Client: The target is a DUF7674 family protein from Lactococcus taiwanensis: MINYDNANYVLINKFPKMREIYLEDEDYYEDLPYLFYESEFTPYIMKLIDTNSITQLKEVFEFIEKLLEMGDERLRTLVGVSVVESLFFENKFMENFEELSKLMGKHTLMEFHQCTDFKNRIENEQKK

The starting nanobody, numbered sequentially along its chain, is: QVQLVESGGSLVQPGGSLRLSCAASGRTGILYAMGWFRQAPGKEREFVAAINLRWGAINYADSAKGRFTLSRDNTKNTVYLQMNSLKPDDTAVYYCAAKLPGTTSLREEDFNYWGQGTQVTVSS

Here is the predicted structure of the unmutated complex.
Amino acid sequence: MINYDNANYVLINKFPKMREIYLEDEDYYEDLPYLFYESEFTPYIMKLIDTNSITQLKEVFEFIEKLLEMGDERLRTLVGVSVVESLFFENKFMENFEELSKLMGKHTLMEFHQCTDFKNRIENEQKK
Amino acid sequence: QVQLVESGGSLVQPGGSLRLSCAASGRTGILYAMGWFRQAPGKEREFVAAINLRWGAINYADSAKGRFTLSRDNTKNTVYLQMNSLKPDDTAVYYCAAKLPGTTSLREEDFNYWGQGTQVTVSS
């Protein structure tokens, strides 16, 4: 079962590097999954992009897709905000989006599309 | 760990203006939204206004629209609530609140950090 309450557990069981980081400051992250995902998982993804680590990137995006497909509403919102939005604001990520999107499932692509739509809506409202 | 400190609450006459400030300190880079709630005597605390720190979008309660303006400084560590055309009904303790990522809602229970409040009193 994948939900907001076990989000940190699911992440650290899948990625040994995330487990190492989590265990160094477990009390700090234990009740703050959005902090752990935003501050540690998203930077980990950016490092994989920087090192062109395609196999690990495939694994990451399969994991993200699983959380978005099978997670509860709170977990989907957390992933949408702390991972997807965070990546959307990374220039290096978006510069590579065409190639990276080939590693994404439909739920993940939908989240990025929603970011583009929201950006456009905000820009139109502020021009008035 | 984030601390919020409000300032600017005062006694003002009806029709007057007042500017509230909220300074955030600590690990502020993780904040997703900041804003203001208020609690009048005998009432529940209610939403006033908030700004999404990532997107820049601002939401106002109906009671604040047209009279109150929320803004932030360039560092995103301080938000301001400019209150114009103040009415006795605006009398309340005003609380700064800040929210971590996780939900997009602006309900009171979704805000993680709170200031101690600043009193605004509007009376002749």
């Amino acid at each position: 079962m994948i939900n907001y309450d076990n989000a940190n557990y699911v992440l650290i069981n899948k990625f040994p590097k995330m487990r190492e980081i989590y265990l160094e400051d477990e009390d700090y992250y234990e009740d703050l999954p959005y902090l752990f995902y935003e501050s540690e998982f998203t930077p980990y993804i950016m490092k994989l992009i920087d090192t062109n680590s395609i196999t690990q990137l495939k694994e990451v995006f399969e994991f993200i897709e699983k959380l978005l497909e099978m997670g509860d509403e709170r977990l989907r919102t957390l992933v949408g905000v702390s991972v997807v939005e965070s990546l959307f604001f990374e220039n290096k990520f978006m510069e590579n989006f065409e190639e990276l999107s080939k590693l994404m499932g439909k739920h993940t692509l939908m989240e990025f599309h929603q970011c583009t739509d929201f950006k456009n809506r905000i820009e139109n409202e502020q021009k008035k | 760990q984030v601390q919020l400190v409000e300032s600017g609450g005062s006694l003002v006459q009806p029709g007057g203006s007042l500017r509230l400030s909220c300074a955030a300190s600590g690990r502020t880079g993780i904040l997703y939204a900041m804003g203001w709630f208020r609690q009048a005597p005998g009432k529940e605390r209610e939403f006033v206004a908030a700004i999404n720190l990532r997107w820049g979008a601002i939401n106002y309660a109906d009671s604040a629209k047209g009279r109150f303006t929320l803004s932030r400084d360039n560092t995103k560590n301080t938000v301001y609530l400019q209150m114009n055309s103040l009415k006795p009904d605006d009398t309340a303790v005003y609380y700064c609140a800040a929210k971590l990522p996780g939900t997009t809602s602006l309900r009171e229970e979704d805000f993680n950090y709170w200031g101690q409040g600043t009193q605004v009193t509007v009376s002749s």

Consultant: Every structure and effect on binding here is a computed prediction, presumably a reasonable guess, but not a measurement.

Client: The first design changes Y to F at position 32, in the binder's CDR1. The tyrosine lies against target V81 and E85 and hydrogen-bonds to E85. What happens?

Consultant: It ranks far lower than the starting design, our baseline, and has no reliable predicted placement. Only the hydroxyl is removed, so its hydrogen bond probably matters.

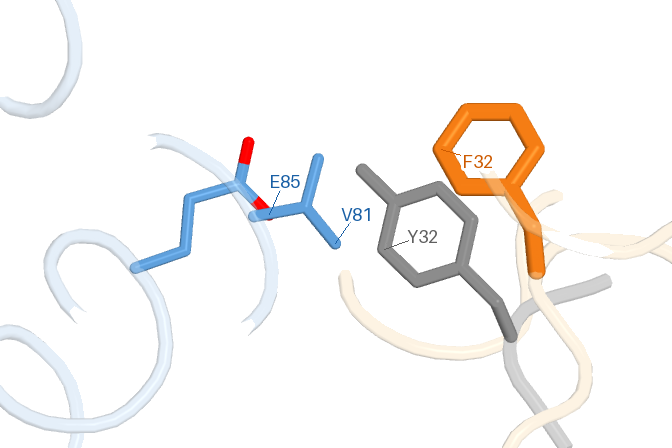
Y to F at position 32, with the old side chain gray, the new one orange, and target V81 and E85 blue. Only one of the repeated predictions is pictured each time, with dashes for its possible hydrogen bonds; some don't hold up in repeat predictions, and the text doesn't count them.

Client: Next come R to N at position 54 and G to L at 56 in CDR2, with L to I at 100 in CDR3. R54 forms salt bridges with target E38 and E85, hydrogen-bonds to the V81 backbone and rests on F89. G56 grazes target Q126, and L100 leans on target Y34.

Consultant: That ranks far lower, with no convincing fit. Losing the salt bridges is a plausible cause, though the changes aren't separated.

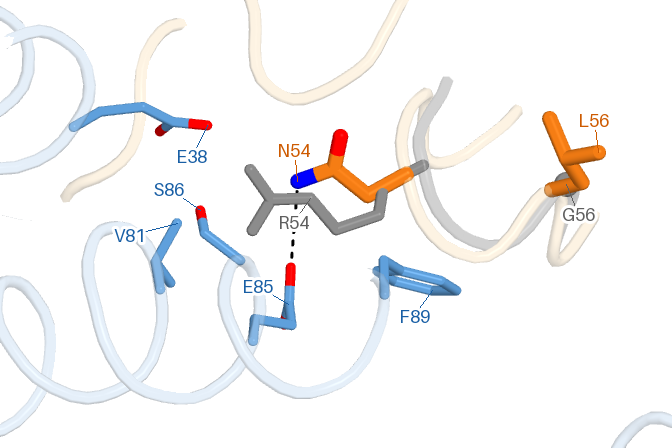
R to N at position 54 and G to L at 56, with target E38, E85 and F89.

Client: What about Y to T at position 32, replacing the E85 partner, with G to M at 102? That CDR3 glycine skims target Y34, T77, L78 and V81.

Consultant: The pair ranks lower, and its placement is uncertain. Threonine may be too short to reach E85, but methionine could also contribute.

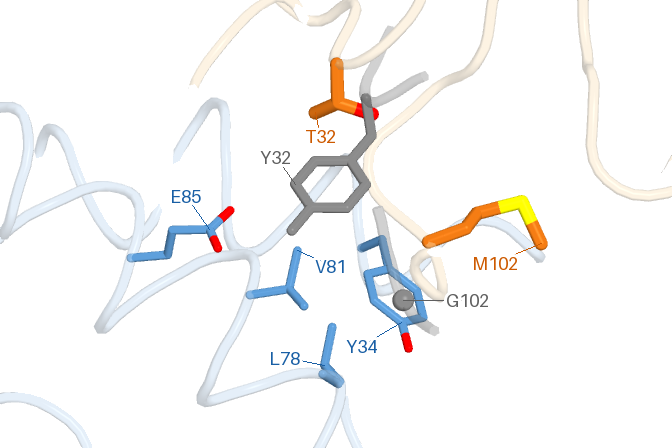
Y to T at position 32 and G to M at 102, with target Y34, L78, V81 and E85.

Client: And W to L at position 55? This CDR2 tryptophan hydrogen-bonds to target E85 and nestles among F88, F89, C115, F118, K119 and I122.

Consultant: It ranks far lower, without a dependable pose. Leucine probably cannot replace a broad, flat ring in that aromatic patch.

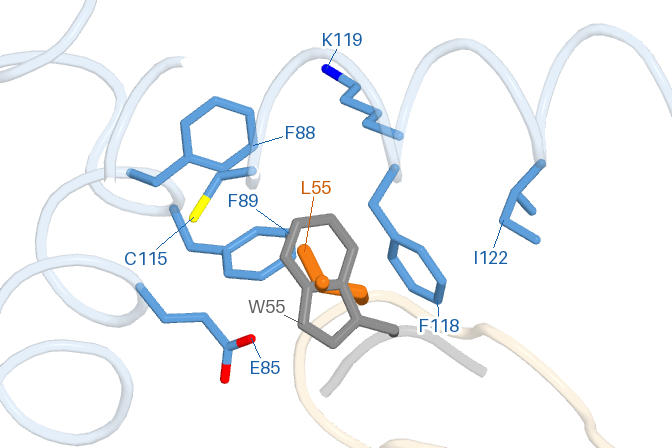
W to L at position 55, with target F88, F89 and F118.

Client: Take R to P at position 27, Y to D at 32 and T to Q at 103. In CDR1, R27 hydrogen-bonds to target Y28 and Y32 to target E85, while T103 in CDR3 brushes target T77.

Consultant: This ranks far lower, and no clear arrangement emerges. Aspartate may repel E85, and proline may distort the loop.

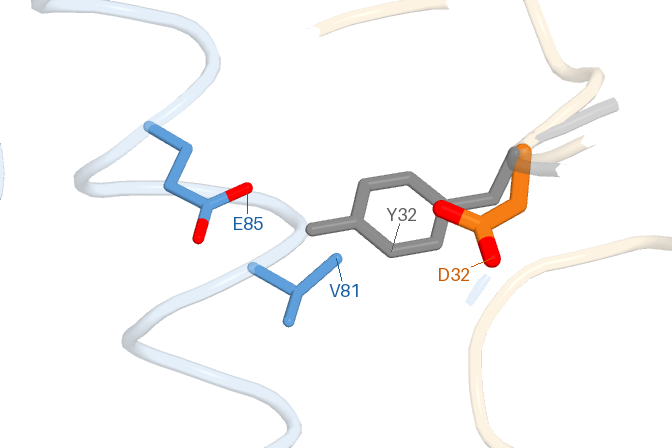
Y to D at position 32, with target V81 and E85.

Client: How about R to Y at position 27, Y to K at 32 and R to E at 54? The first old residue meets target Y28, and the other two meet E85.

Consultant: The design ranks far lower, with no trustworthy contacts. Glutamate at 54 would face target E38 and E85, so repulsion is a likely contributor.

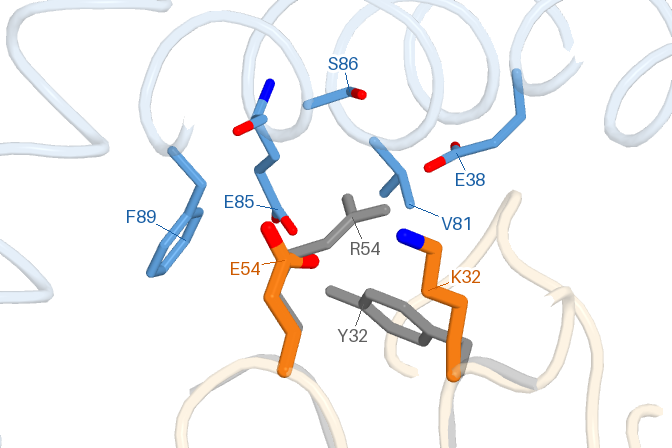
R to E at position 54 and Y to K at 32, overlaid on the baseline pose with target E38 and E85.

Client: What does G to Y at position 56 do, where glycine only grazes target Q126?

Consultant: It ranks about the same and isn't kept. The tyrosine finds no lasting partner, which may explain why.

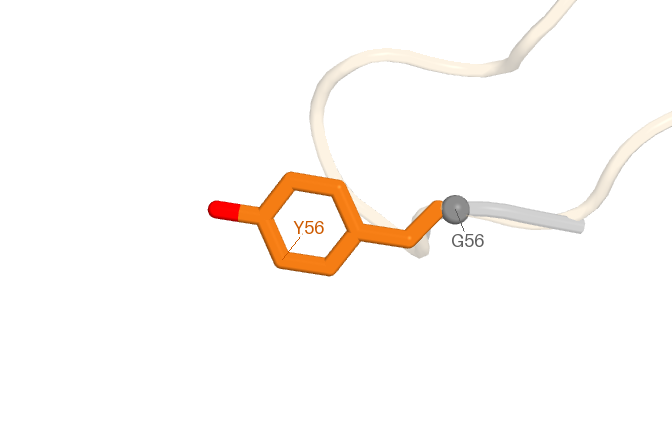
G to Y at position 56, with no target residue close enough to draw.

Client: Now R to N at position 54, W to R at 55 and G to Q at 102. The old residues respectively hold the target's glutamates, fill its aromatic patch and skim Y34.

Consultant: Together they rank lower, and the pose is unresolved. Removing both the salt bridges and the ring probably hurts.

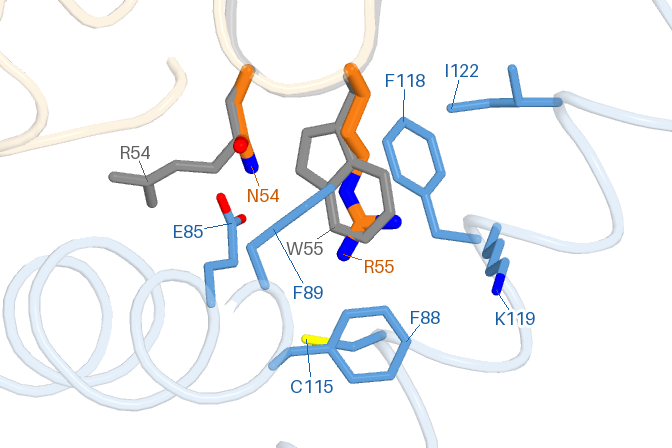
W to R at position 55 and R to N at 54, overlaid on the baseline pose with target E85, F89 and F118.

Client: And G to E at position 102 alone, where glycine lightly touches target Y34 and its surroundings?

Consultant: The ranking is essentially unchanged, so the baseline stays. E102 settles against target Y34 while binder L100 loses that contact, perhaps an even trade.

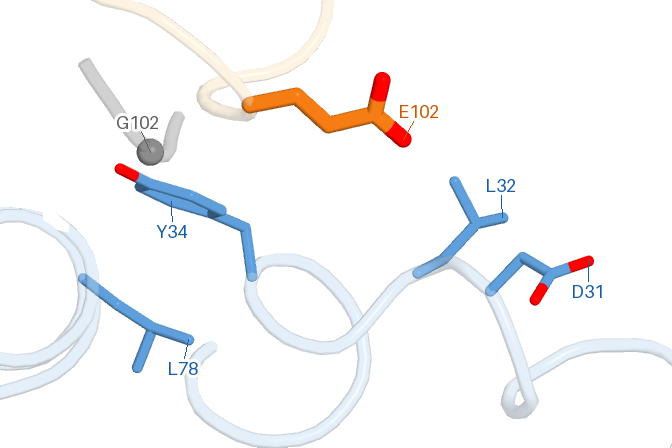
G to E at position 102, with target D31, L32, Y34 and L78.

Client: What about R to W at position 54, replacing the arginine that bridges target E38 and E85?

Consultant: On its own, that ranks far lower and yields no credible placement. A bulky, neutral ring presumably cannot satisfy those acidic groups.

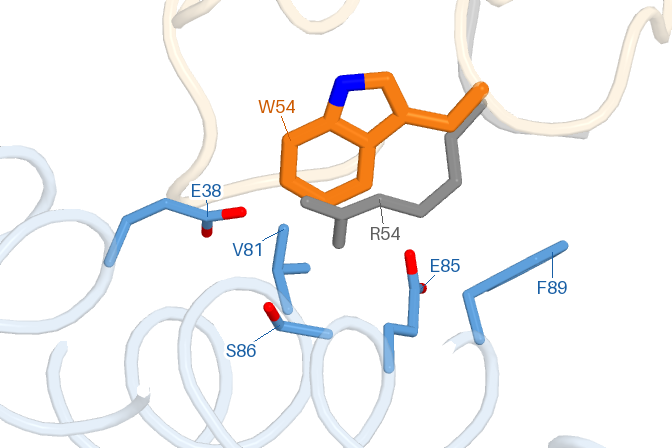
R to W at position 54, overlaid on the baseline pose with target E38, E85 and F89.

Client: Consider Y to V at position 32, W to R at 55 and T to H at 104. Y32 and W55 both hydrogen-bond to target E85, and T104 in CDR3 just reaches target V81.

Consultant: It ranks far lower, with the binder's position uncertain. Losing both rings is a likely cause, since each is sensitive to change alone.

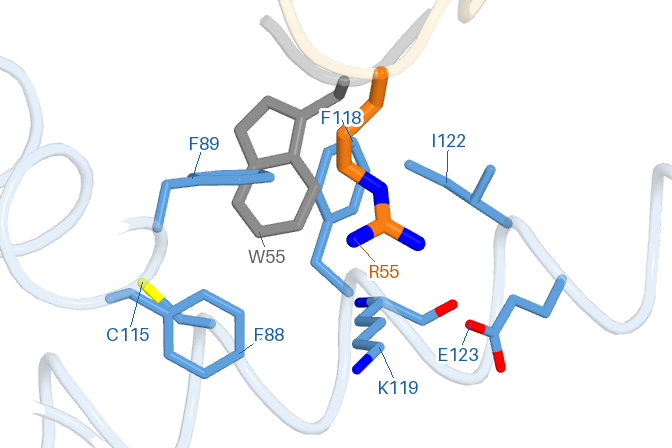
W to R at position 55, overlaid on the baseline pose with target F88, F89 and F118.

Client: Then R to F at position 27, R to S at 54 and G to L at 102? The old residues touch target Y28, the glutamate pair and, faintly, Y34.

Consultant: This also ranks far lower and lacks a reliable pose. Serine cannot form the salt bridges, which may be part of the reason.

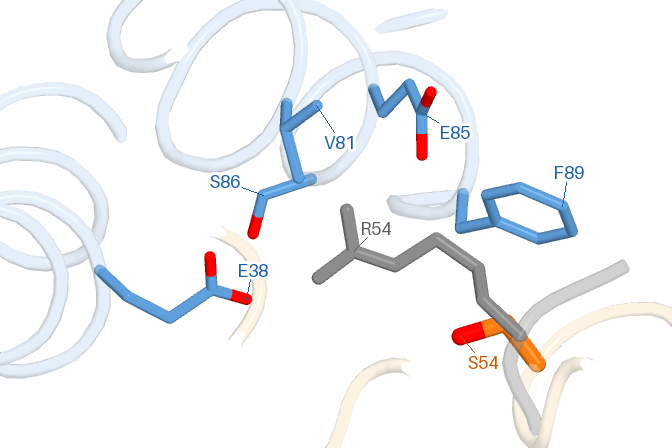
R to S at position 54, overlaid on the baseline pose with target E38 and E85.

Client: Next are R to Y at position 27, Y to H at 32 and L to F at 100. Their old target partners are Y28 for R27, V81 and E85 for Y32, and Y34 for L100.

Consultant: This ranks higher and becomes the baseline. H32 hydrogen-bonds to target E38, which binder I30 now touches too. F100 rests on target L35, and Y27 merely brushes target S39. Histidine may preserve the polar role of position 32 with a different glutamate, but no single change can take the credit.

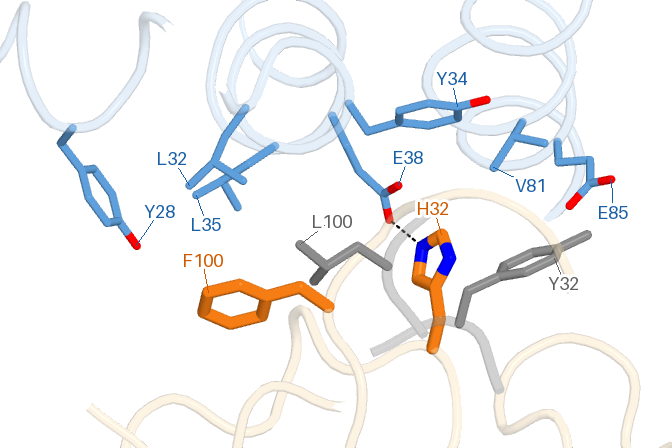
Y to H at position 32 and L to F at 100, with target Y34, L35, E38 and E85.

Client: What about T to R at position 104? In this baseline the threonine has no consistent target contact.

Consultant: It ranks higher and is carried forward. R104 forms a salt bridge with target E85. Binder R54 also gains a hydrogen bond to target S86, and binder P101 meets target L35. The long, positive side chain probably suits E85, which position 32 no longer engages.

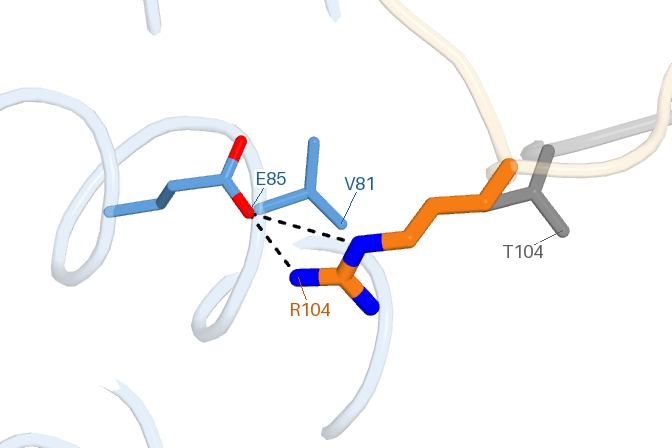
T to R at position 104, with target V81 and E85.

Client: And Y back to R at position 27, with W to F at 55? Y27 has no stable partner, while W55 fills the aromatic patch and hydrogen-bonds to target E85.

Consultant: The pair ranks higher, giving a new baseline. F55 keeps the packing without the hydrogen bond, and R27 grazes target Y28 and S39. Binder A57 gains contact with target F118 and R104 with target V81, while binder I30 leaves L35 and E38. The ring seems more important than its hydrogen bond, though either change could supply the gain.

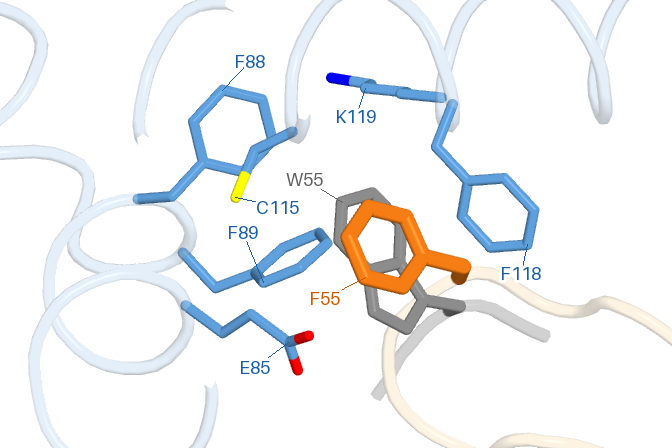
W to F at position 55, with target E85, F88, F89 and F118.

Client: Suppose H to Y at position 32, R to N at 54 and R to K at 104. H32 hydrogen-bonds to target E38, R54 pairs with both glutamates, and R104 meets V81 and E85.

Consultant: That ranks far lower, and the binder sits differently. All three new residues engage target E85. N54 also reaches Q114 and F118, while K104 takes over much of R54's former site without a salt bridge to E38. Leaving E38 without those polar partners may be costly.

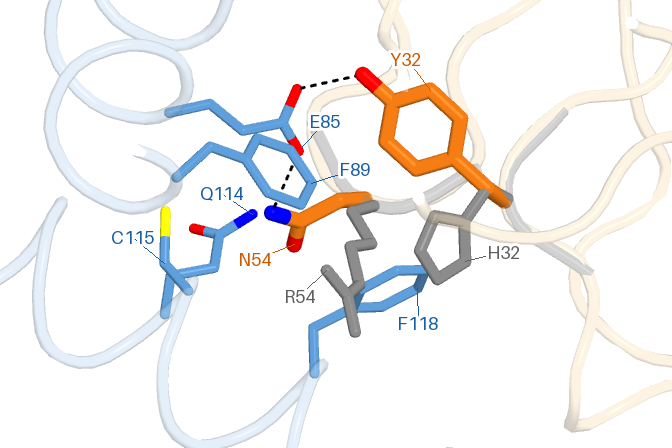
R to N at position 54 and H to Y at 32, with the old binder overlaid on the new pose beside target E85, Q114 and F118.

Client: How does H to R at position 32 fare? The histidine lies against target E38 and hydrogen-bonds to it.

Consultant: It ranks lower and is dropped. R32 forms a salt bridge with E38, and binder T103 gains contact with target Y34, so the contacts don't readily explain the result.

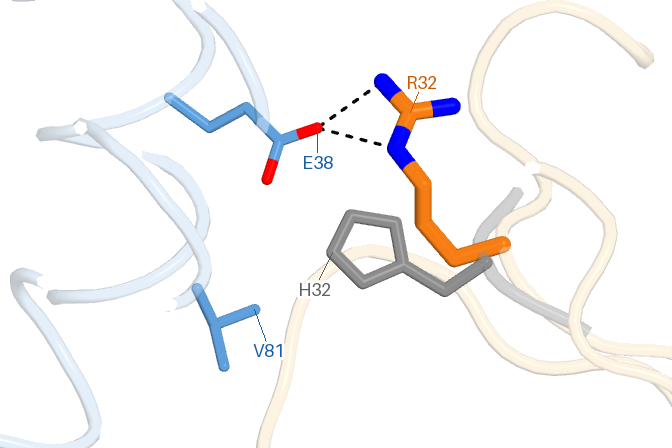
H to R at position 32, with target E38 and V81.

Client: Which design is best overall?

Consultant: The one with Y to H at position 32, W to F at 55, L to F at 100 and T to R at 104. It ranks far higher than the start, with a confidently predicted interface: QVQLVESGGSLVQPGGSLRLSCAASGRTGILHAMGWFRQAPGKEREFVAAINLRFGAINYADSAKGRFTLSRDNTKNTVYLQMNSLKPDDTAVYYCAAKFPGTRSLREEDFNYWGQGTQVTVSS

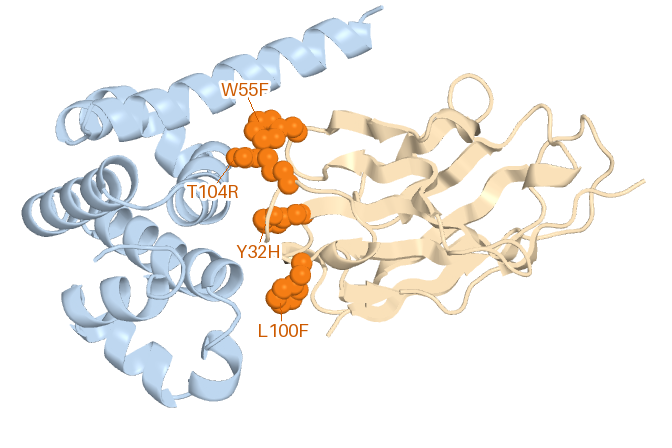
The whole final complex, with the target pale blue, the binder pale orange and side chains differing from the start as orange spheres.

Client: So what does this target want from a binder?

Consultant: The predictions favor positive and polar partners for the target's helical glutamates: R54 for both, R104 for E85 and H32 for E38. They favor an aromatic ring at binder position 55 against target F88, F89 and F118, with A57 alongside. Nonpolar F100 and P101 cover the target's L32, Y34 and L35.

They disfavor replacing R54, putting leucine at 55 or removing the hydrogen-bonding group at 32. Extra bulk at 56 or 102 shows no benefit, and positive charge needs the right position, since arginine ranks higher at 104 but lower at 32.